User: The target is an ANR family transcriptional regulator, possibly just one domain, and the binder is a nanobody.

Target sequence: MKKLESYRDFSQHAAEMERAGAWKQAESAWEKAATVARRRENQEWAENRRLFCAHYVRYPARRPEVNHG

Starting nanobody: QVQLVESGGGLVQAGGSLRLSCAASGYIDSIDMYGWYRQAPGKERELVAGIITGDDGTYYADSVKGRFTISRDNAKNTVYLQMNSLKPEDTAVYYCAAGALGLSPKPYWGQGTQVTVSS

A model of the two together, with the target as the first chain:
Amino acid sequence: MKKLESYRDFSQHAAEMERAGAWKQAESAWEKAATVARRRENQEWAENRRLFCAHYVRYPARRPEVNHG
Amino acid sequence: QVQLVESGGGLVQAGGSLRLSCAASGYIDSIDMYGWYRQAPGKERELVAGIITGDDGTYYADSVKGRFTISRDNAKNTVYLQMNSLKPEDTAVYYCAAGALGLSPKPYWGQGTQVTVSS
């Protein structure tokens, strides 16, 4: 398992989890990304995506279909 | 590209109402969420409200819950923030933001619109 330490590590992992439909893992990874972000714009983006993922954690029936494209 | 243009800001007395609009244009089909943020002088920009384009699900900051409503008009590609029971603490520049994970690693931002609530 890769050790995730930087904003880039956490945000890349979070985006992978989003694309795989792993909404809880994506939410958690975006939360970590927001916590370690040094730049305000990265913190804002990670929090934006965390809330997006949290929506689908809360409402599983509304989840979009997973795309493998 | 995505362009966002906010409008509807102004001066209003406490207890009053104001409706902000955010017109989106460009490659907007990939947008998966819109948000309203605000920034008061000397403070960090904070999320106010957001809306998910896939199902129109919404979320709100605790400080505005019950007073503000975010909504969309798909035909006009416009997002609204209806602000009721305004307080001096709501004074800020309000920004529209849009996210599209597959299009950009960063949100798109509008230029902002000033809201000033006098007591």

Where does it sit?

Advisor: On a mostly helical surface, where the target's Trp45, Phe52 and His55 lie among charged residues such as Glu18, Arg49 and Arg62. Numbering is sequential along each chain, not by an antibody scheme. All structures and binding changes here are predictions, not measurements.

User: What does changing the binder's Gly54 to Arg do?

Advisor: It is predicted to be neutral. In CDR2, glycine grazes the target's Tyr56, while arginine rests against its Pro64, apparently to little advantage. The start remains the running best.

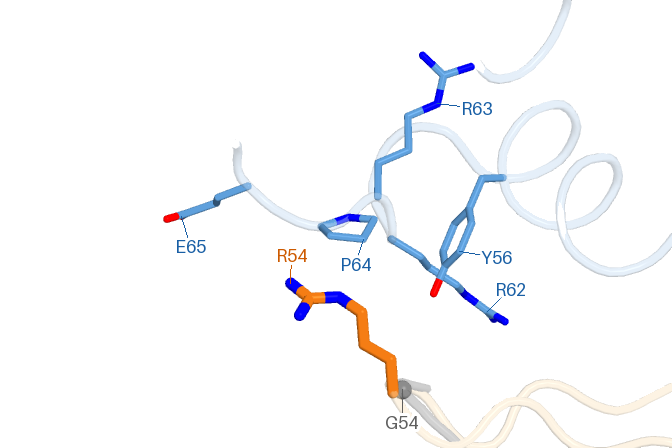
Gly54 to Arg near the target's Tyr56 and Pro64, with the old side chain gray, the new one orange and target residues blue. Only one of the repeated predictions is pictured each time, with dashes for its possible hydrogen bonds; the text counts only contacts that most of the models share.

User: And Asp32 to Phe with Leu101 to Tyr?

Advisor: Predicted binding is greatly reduced, and the mutant has no reliable pose. Asp32 in CDR1 normally forms a salt bridge with the target's Arg49 and lies against its Phe52, while Leu101 in CDR3 meets the target's Ala15 and Glu18. Losing the charge pair may matter, but the changes cannot be separated.

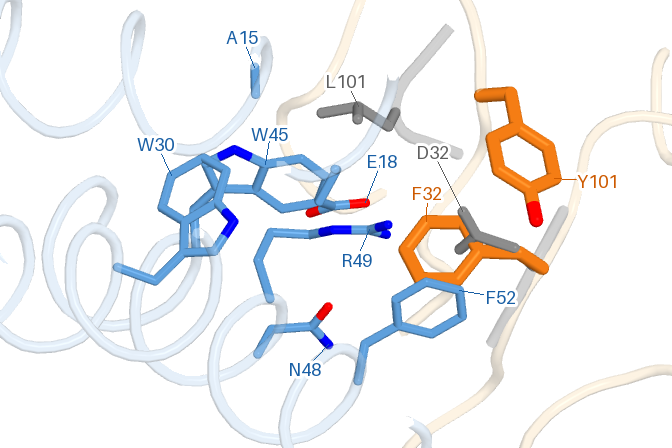
Asp32 to Phe and Leu101 to Tyr, laid onto the earlier pose near the target's Ala15, Glu18, Arg49 and Phe52.

User: What about Pro107 to Arg, in CDR3?

Advisor: This is predicted to bind far better and becomes the running best. Proline contacts only the target's Trp45. Arginine keeps that contact, lies along the target's Glu41 and hydrogen-bonds to its backbone, so a longer polar side chain seems useful. The binder's Glu44 also gains a salt bridge to the target's Arg40, and its Gly102 a backbone hydrogen bond to the target's Arg19.

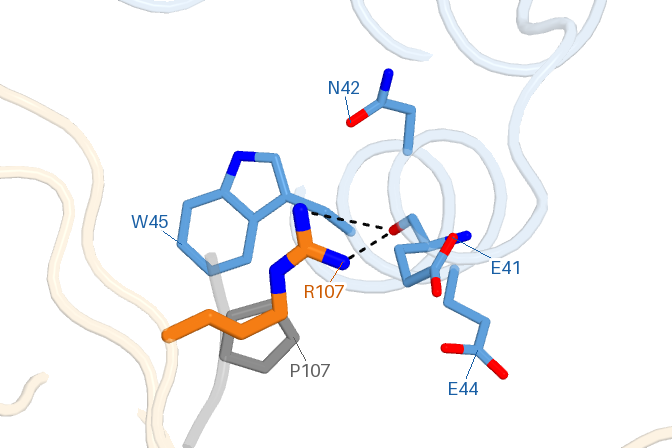
Pro107 to Arg beside the target's Glu41 and Trp45.

User: Next, Ala100 to Trp with Arg107 to Ala?

Advisor: The pair is predicted to be strongly deleterious. Ala107 still meets the target's Trp45 but loses its Glu41. At position 100, alanine only brushes that tryptophan, and the bulkier replacement merely skims it and the target's Arg49. Either change could be responsible.

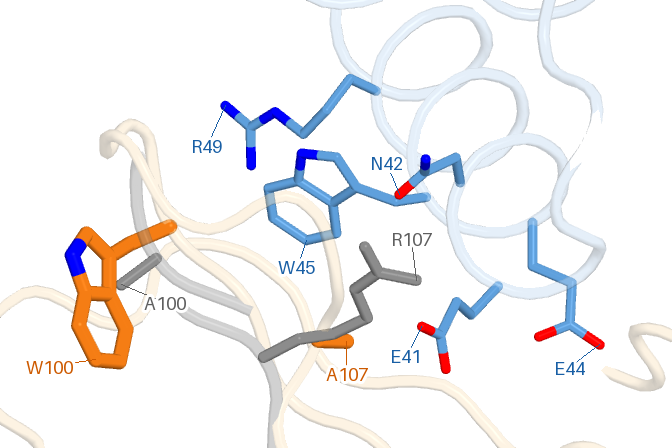
Ala100 to Trp and Arg107 to Ala near the target's Glu41, Trp45 and Arg49.

User: Asp32 to Arg together with Asp55 to Asn?

Advisor: The mutant is much less likely to bind, by the model, which cannot place it with confidence. Asp55 in CDR2 normally hydrogen-bonds to the target's His55 and pairs with its Arg62. Both changes remove an acid facing an arginine, and Arg32 could also repel the target's Arg49.

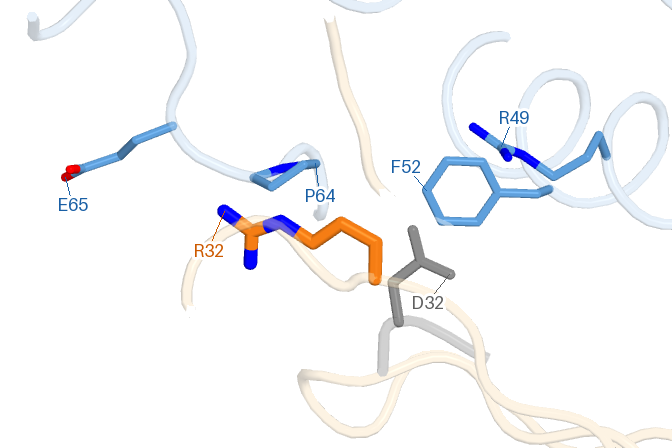
Asp32 to Arg with the target's Arg49 and Phe52.

User: How does Asp55 to Leu fare?

Advisor: It is predicted to bind far worse, with no dependable pose. Leucine is similar in size but can neither hydrogen-bond to the target's His55 nor pair with its Arg62, which probably explains the loss.

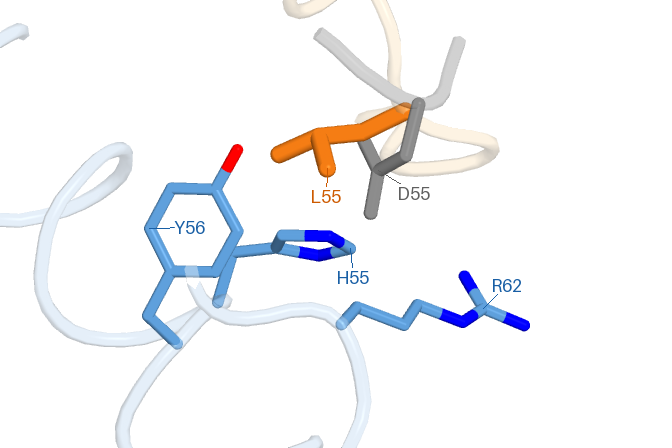
Asp55 to Leu, laid onto the earlier pose by the target's His55 and Arg62.

User: And Tyr59 to Trp with Pro105 to Arg?

Advisor: Predicted binding is reduced. Either ring at CDR2 position 59 rests on the target's Leu51. In CDR3, Pro105 lies against the target's Trp45, whereas arginine hydrogen-bonds to its Ser11 and approaches its Arg8. Lost packing and like-charge repulsion are plausible costs, though neither change is isolated.

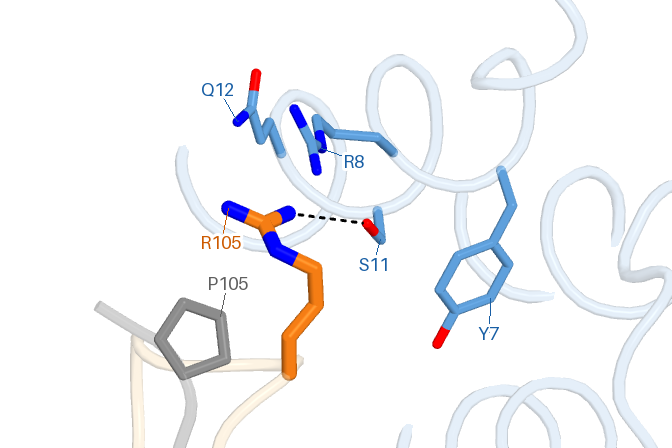
Pro105 to Arg near the target's Arg8 and Ser11, with the old binder laid onto the new pose.

User: What of Gly102 to Gln with Arg107 to Gln?

Advisor: Predicted binding is improved, and both changes enter the running best. Gln107 gives up the target's Glu41 but lies against its Trp45 and Asn48. Gln102 loses glycine's backbone bond to the target's Arg19 and only grazes its Asn67. The binder's Ile52 and Trp109 gain packing against the target's Tyr56 and Glu44 respectively, and Pro105 trades packing on the target's Trp45 for a backbone hydrogen bond. The benefit may be spread across the interface, and neither change can take sole credit.

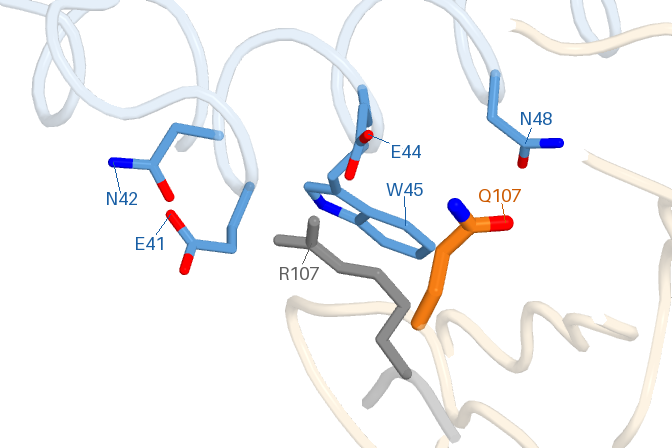
Arg107 to Gln beside the target's Glu41, Trp45 and Asn48.

User: Now Asp55 to Asn alone?

Advisor: It is predicted to be highly deleterious, leaving the pose uncertain. Asparagine keeps aspartate's shape and can hydrogen-bond, but lacks its charge. Together with the leucine result, this suggests that the salt bridge to the target's Arg62 is crucial.

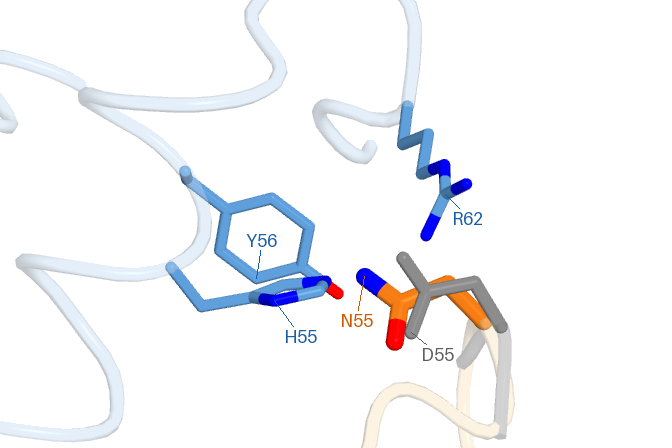
Asp55 to Asn, laid onto the earlier pose by the target's His55 and Arg62.

User: Leu101 to Phe?

Advisor: Predicted binding is essentially unchanged, so leucine stays. The ring keeps the target's Ala15 and Glu18 and also reaches its Arg19 and Arg49, while the binder's Ile52 loses the target's Tyr56. An aromatic evidently fits without a net benefit.

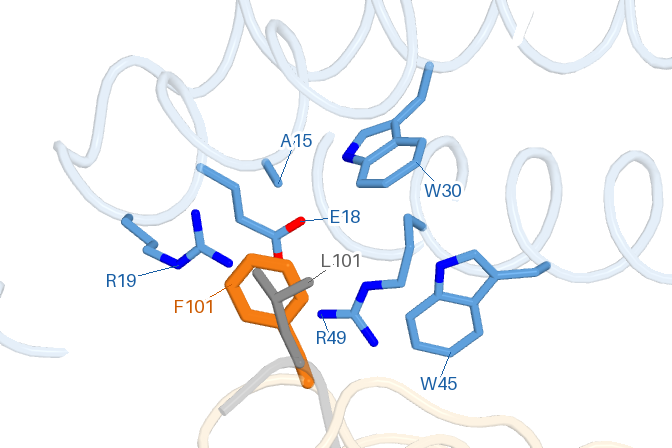
Leu101 to Phe among the target's Ala15, Glu18, Arg19 and Arg49.

User: What happens with Met33 to Ile and Gly54 to Val?

Advisor: The mutant is predicted to bind much worse. In CDR1, Ile33 keeps methionine's contact with the target's Phe52 and adds its Asn48. Val54, like glycine, hardly meets the target's Tyr56, which the binder's Ile52 loses. These small differences do not explain so large a drop.

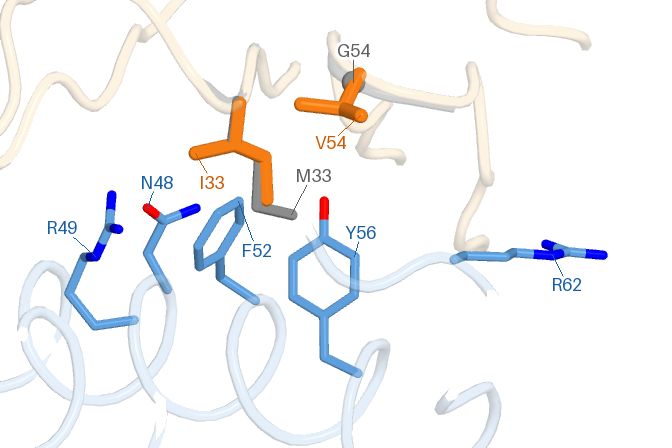
Met33 to Ile and Gly54 to Val near the target's Asn48, Phe52 and Tyr56.

User: And Asp32 to Val?

Advisor: Predicted binding is sharply reduced, and no trustworthy pose emerges. Valine would remove a like-charge approach to the target's Glu18, but also the salt bridge to its Arg49. That bridge seems to matter more, consistent with the phenylalanine and arginine mutants here.

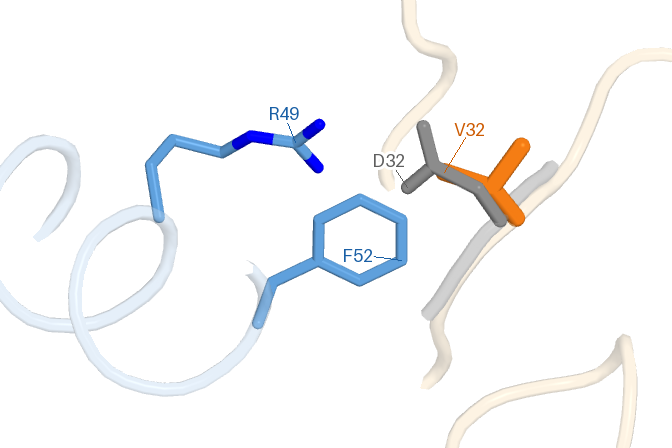
Asp32 to Val beside the target's Arg49 and Phe52.

User: Ala100 to Ser with Gln102 to Gly?

Advisor: This mutant is less likely to bind, by the model. Serine, like alanine, just brushes the target's Trp45. Gly102 loses the faint contact with the target's Asn67 and makes no lasting one instead, while the binder's Ile52 leaves the target's Tyr56. Gln102 may help indirectly, but the serine change clouds that inference.

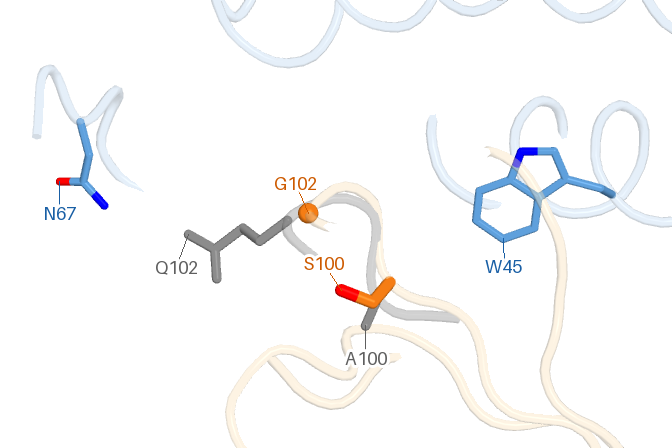
Ala100 to Ser and Gln102 to Gly with the target's Trp45 and Asn67.

User: What about Gly57 to Pro, in CDR2?

Advisor: It is predicted to be strongly deleterious. Proline presses on the target's His55, which glycine only skims, but the binder's Asp55 stops packing there and its Ile52 loses the target's Tyr56. The loop may need a backbone shape that glycine allows.

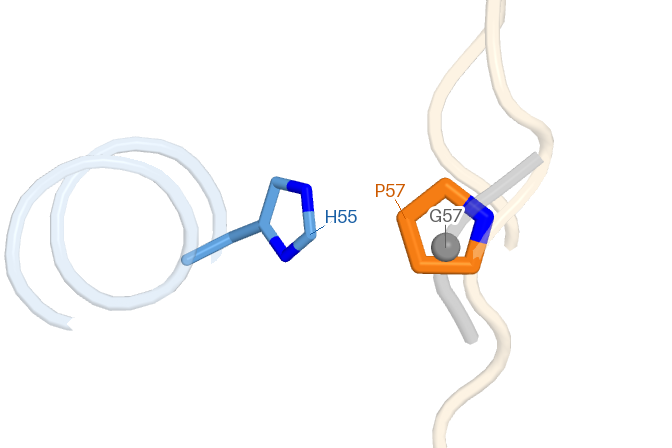
Gly57 to Pro beside the target's His55.

User: Ile52 to His with Gly57 to Leu?

Advisor: Predicted binding is greatly reduced. The pose shifts, and His52 keeps the target's Phe52 and Tyr56 but loses its His55, while Leu57 finds no stable partner. The binder's Glu44 also loses its salt bridge to the target's Arg40. Replacing the glycine or putting a polar ring in the aromatic patch could each contribute.

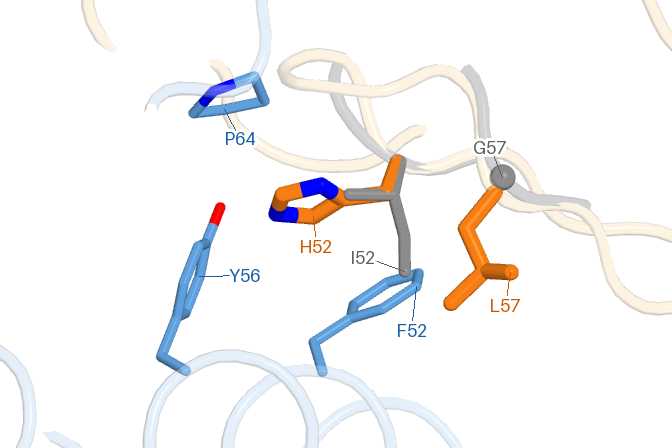
Ile52 to His and Gly57 to Leu near the target's Phe52 and Tyr56, with the old binder laid onto the new pose.

User: And Gly99 to Ala, in CDR3?

Advisor: It is predicted to be neutral and is not kept. Glycine lightly touches the target's Trp45 and Arg49, while alanine sits against the tryptophan. The methyl group seems to fit but add little.

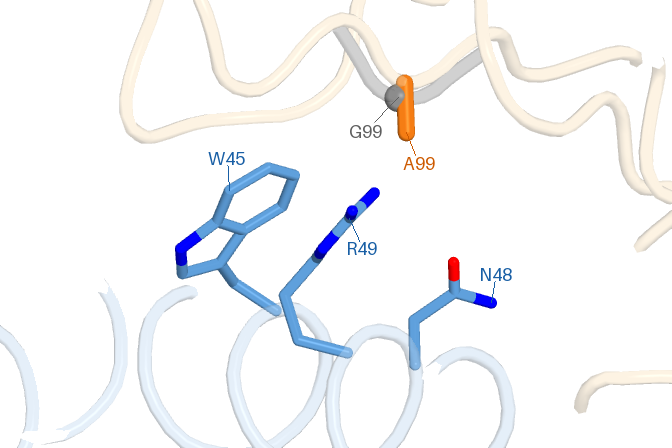
Gly99 to Ala near the target's Trp45 and Arg49.

User: Which design is best overall?

Advisor: The one carrying Gly102 to Gln and Pro107 to Gln. It is predicted to bind far better than the start, with a confidently modelled interface.

Final sequence: QVQLVESGGGLVQAGGSLRLSCAASGYIDSIDMYGWYRQAPGKERELVAGIITGDDGTYYADSVKGRFTISRDNAKNTVYLQMNSLKPEDTAVYYCAAGALQLSPKQYWGQGTQVTVSS

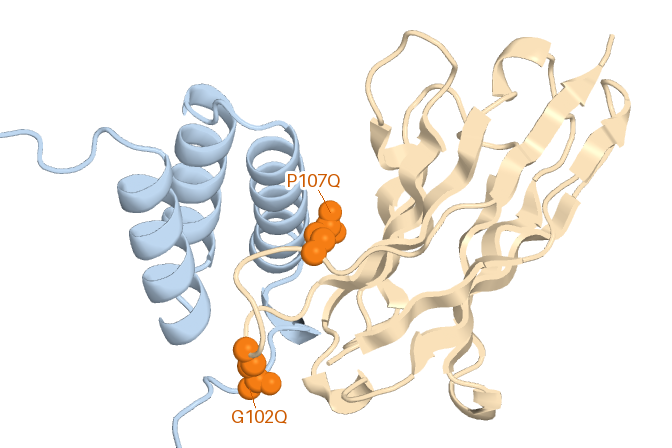
The final complex, with the target pale blue, the binder pale orange and side chains differing from the start as orange spheres.

User: So what does this target want from a binder?

Advisor: The predictions most clearly favor acids at binder positions 32 and 55, facing the target's Arg49 and Arg62. The favored design sets hydrophobic Met33, Ile52 and Tyr59 against the target's patch of Leu51, Phe52, His55 and Tyr56, while framework Glu44 and Arg45 pair with the target's Arg40 and Glu44. Binder position 107 appears to suit a long polar side chain along the target's Trp45, with glutamine at both 102 and 107 the best combination seen. Position 101 accepts leucine or phenylalanine.

The predictions argue against removing either aspartate or replacing Gly57 and, less certainly, against arginine at 105. Extra contact alone does not ensure better predicted binding.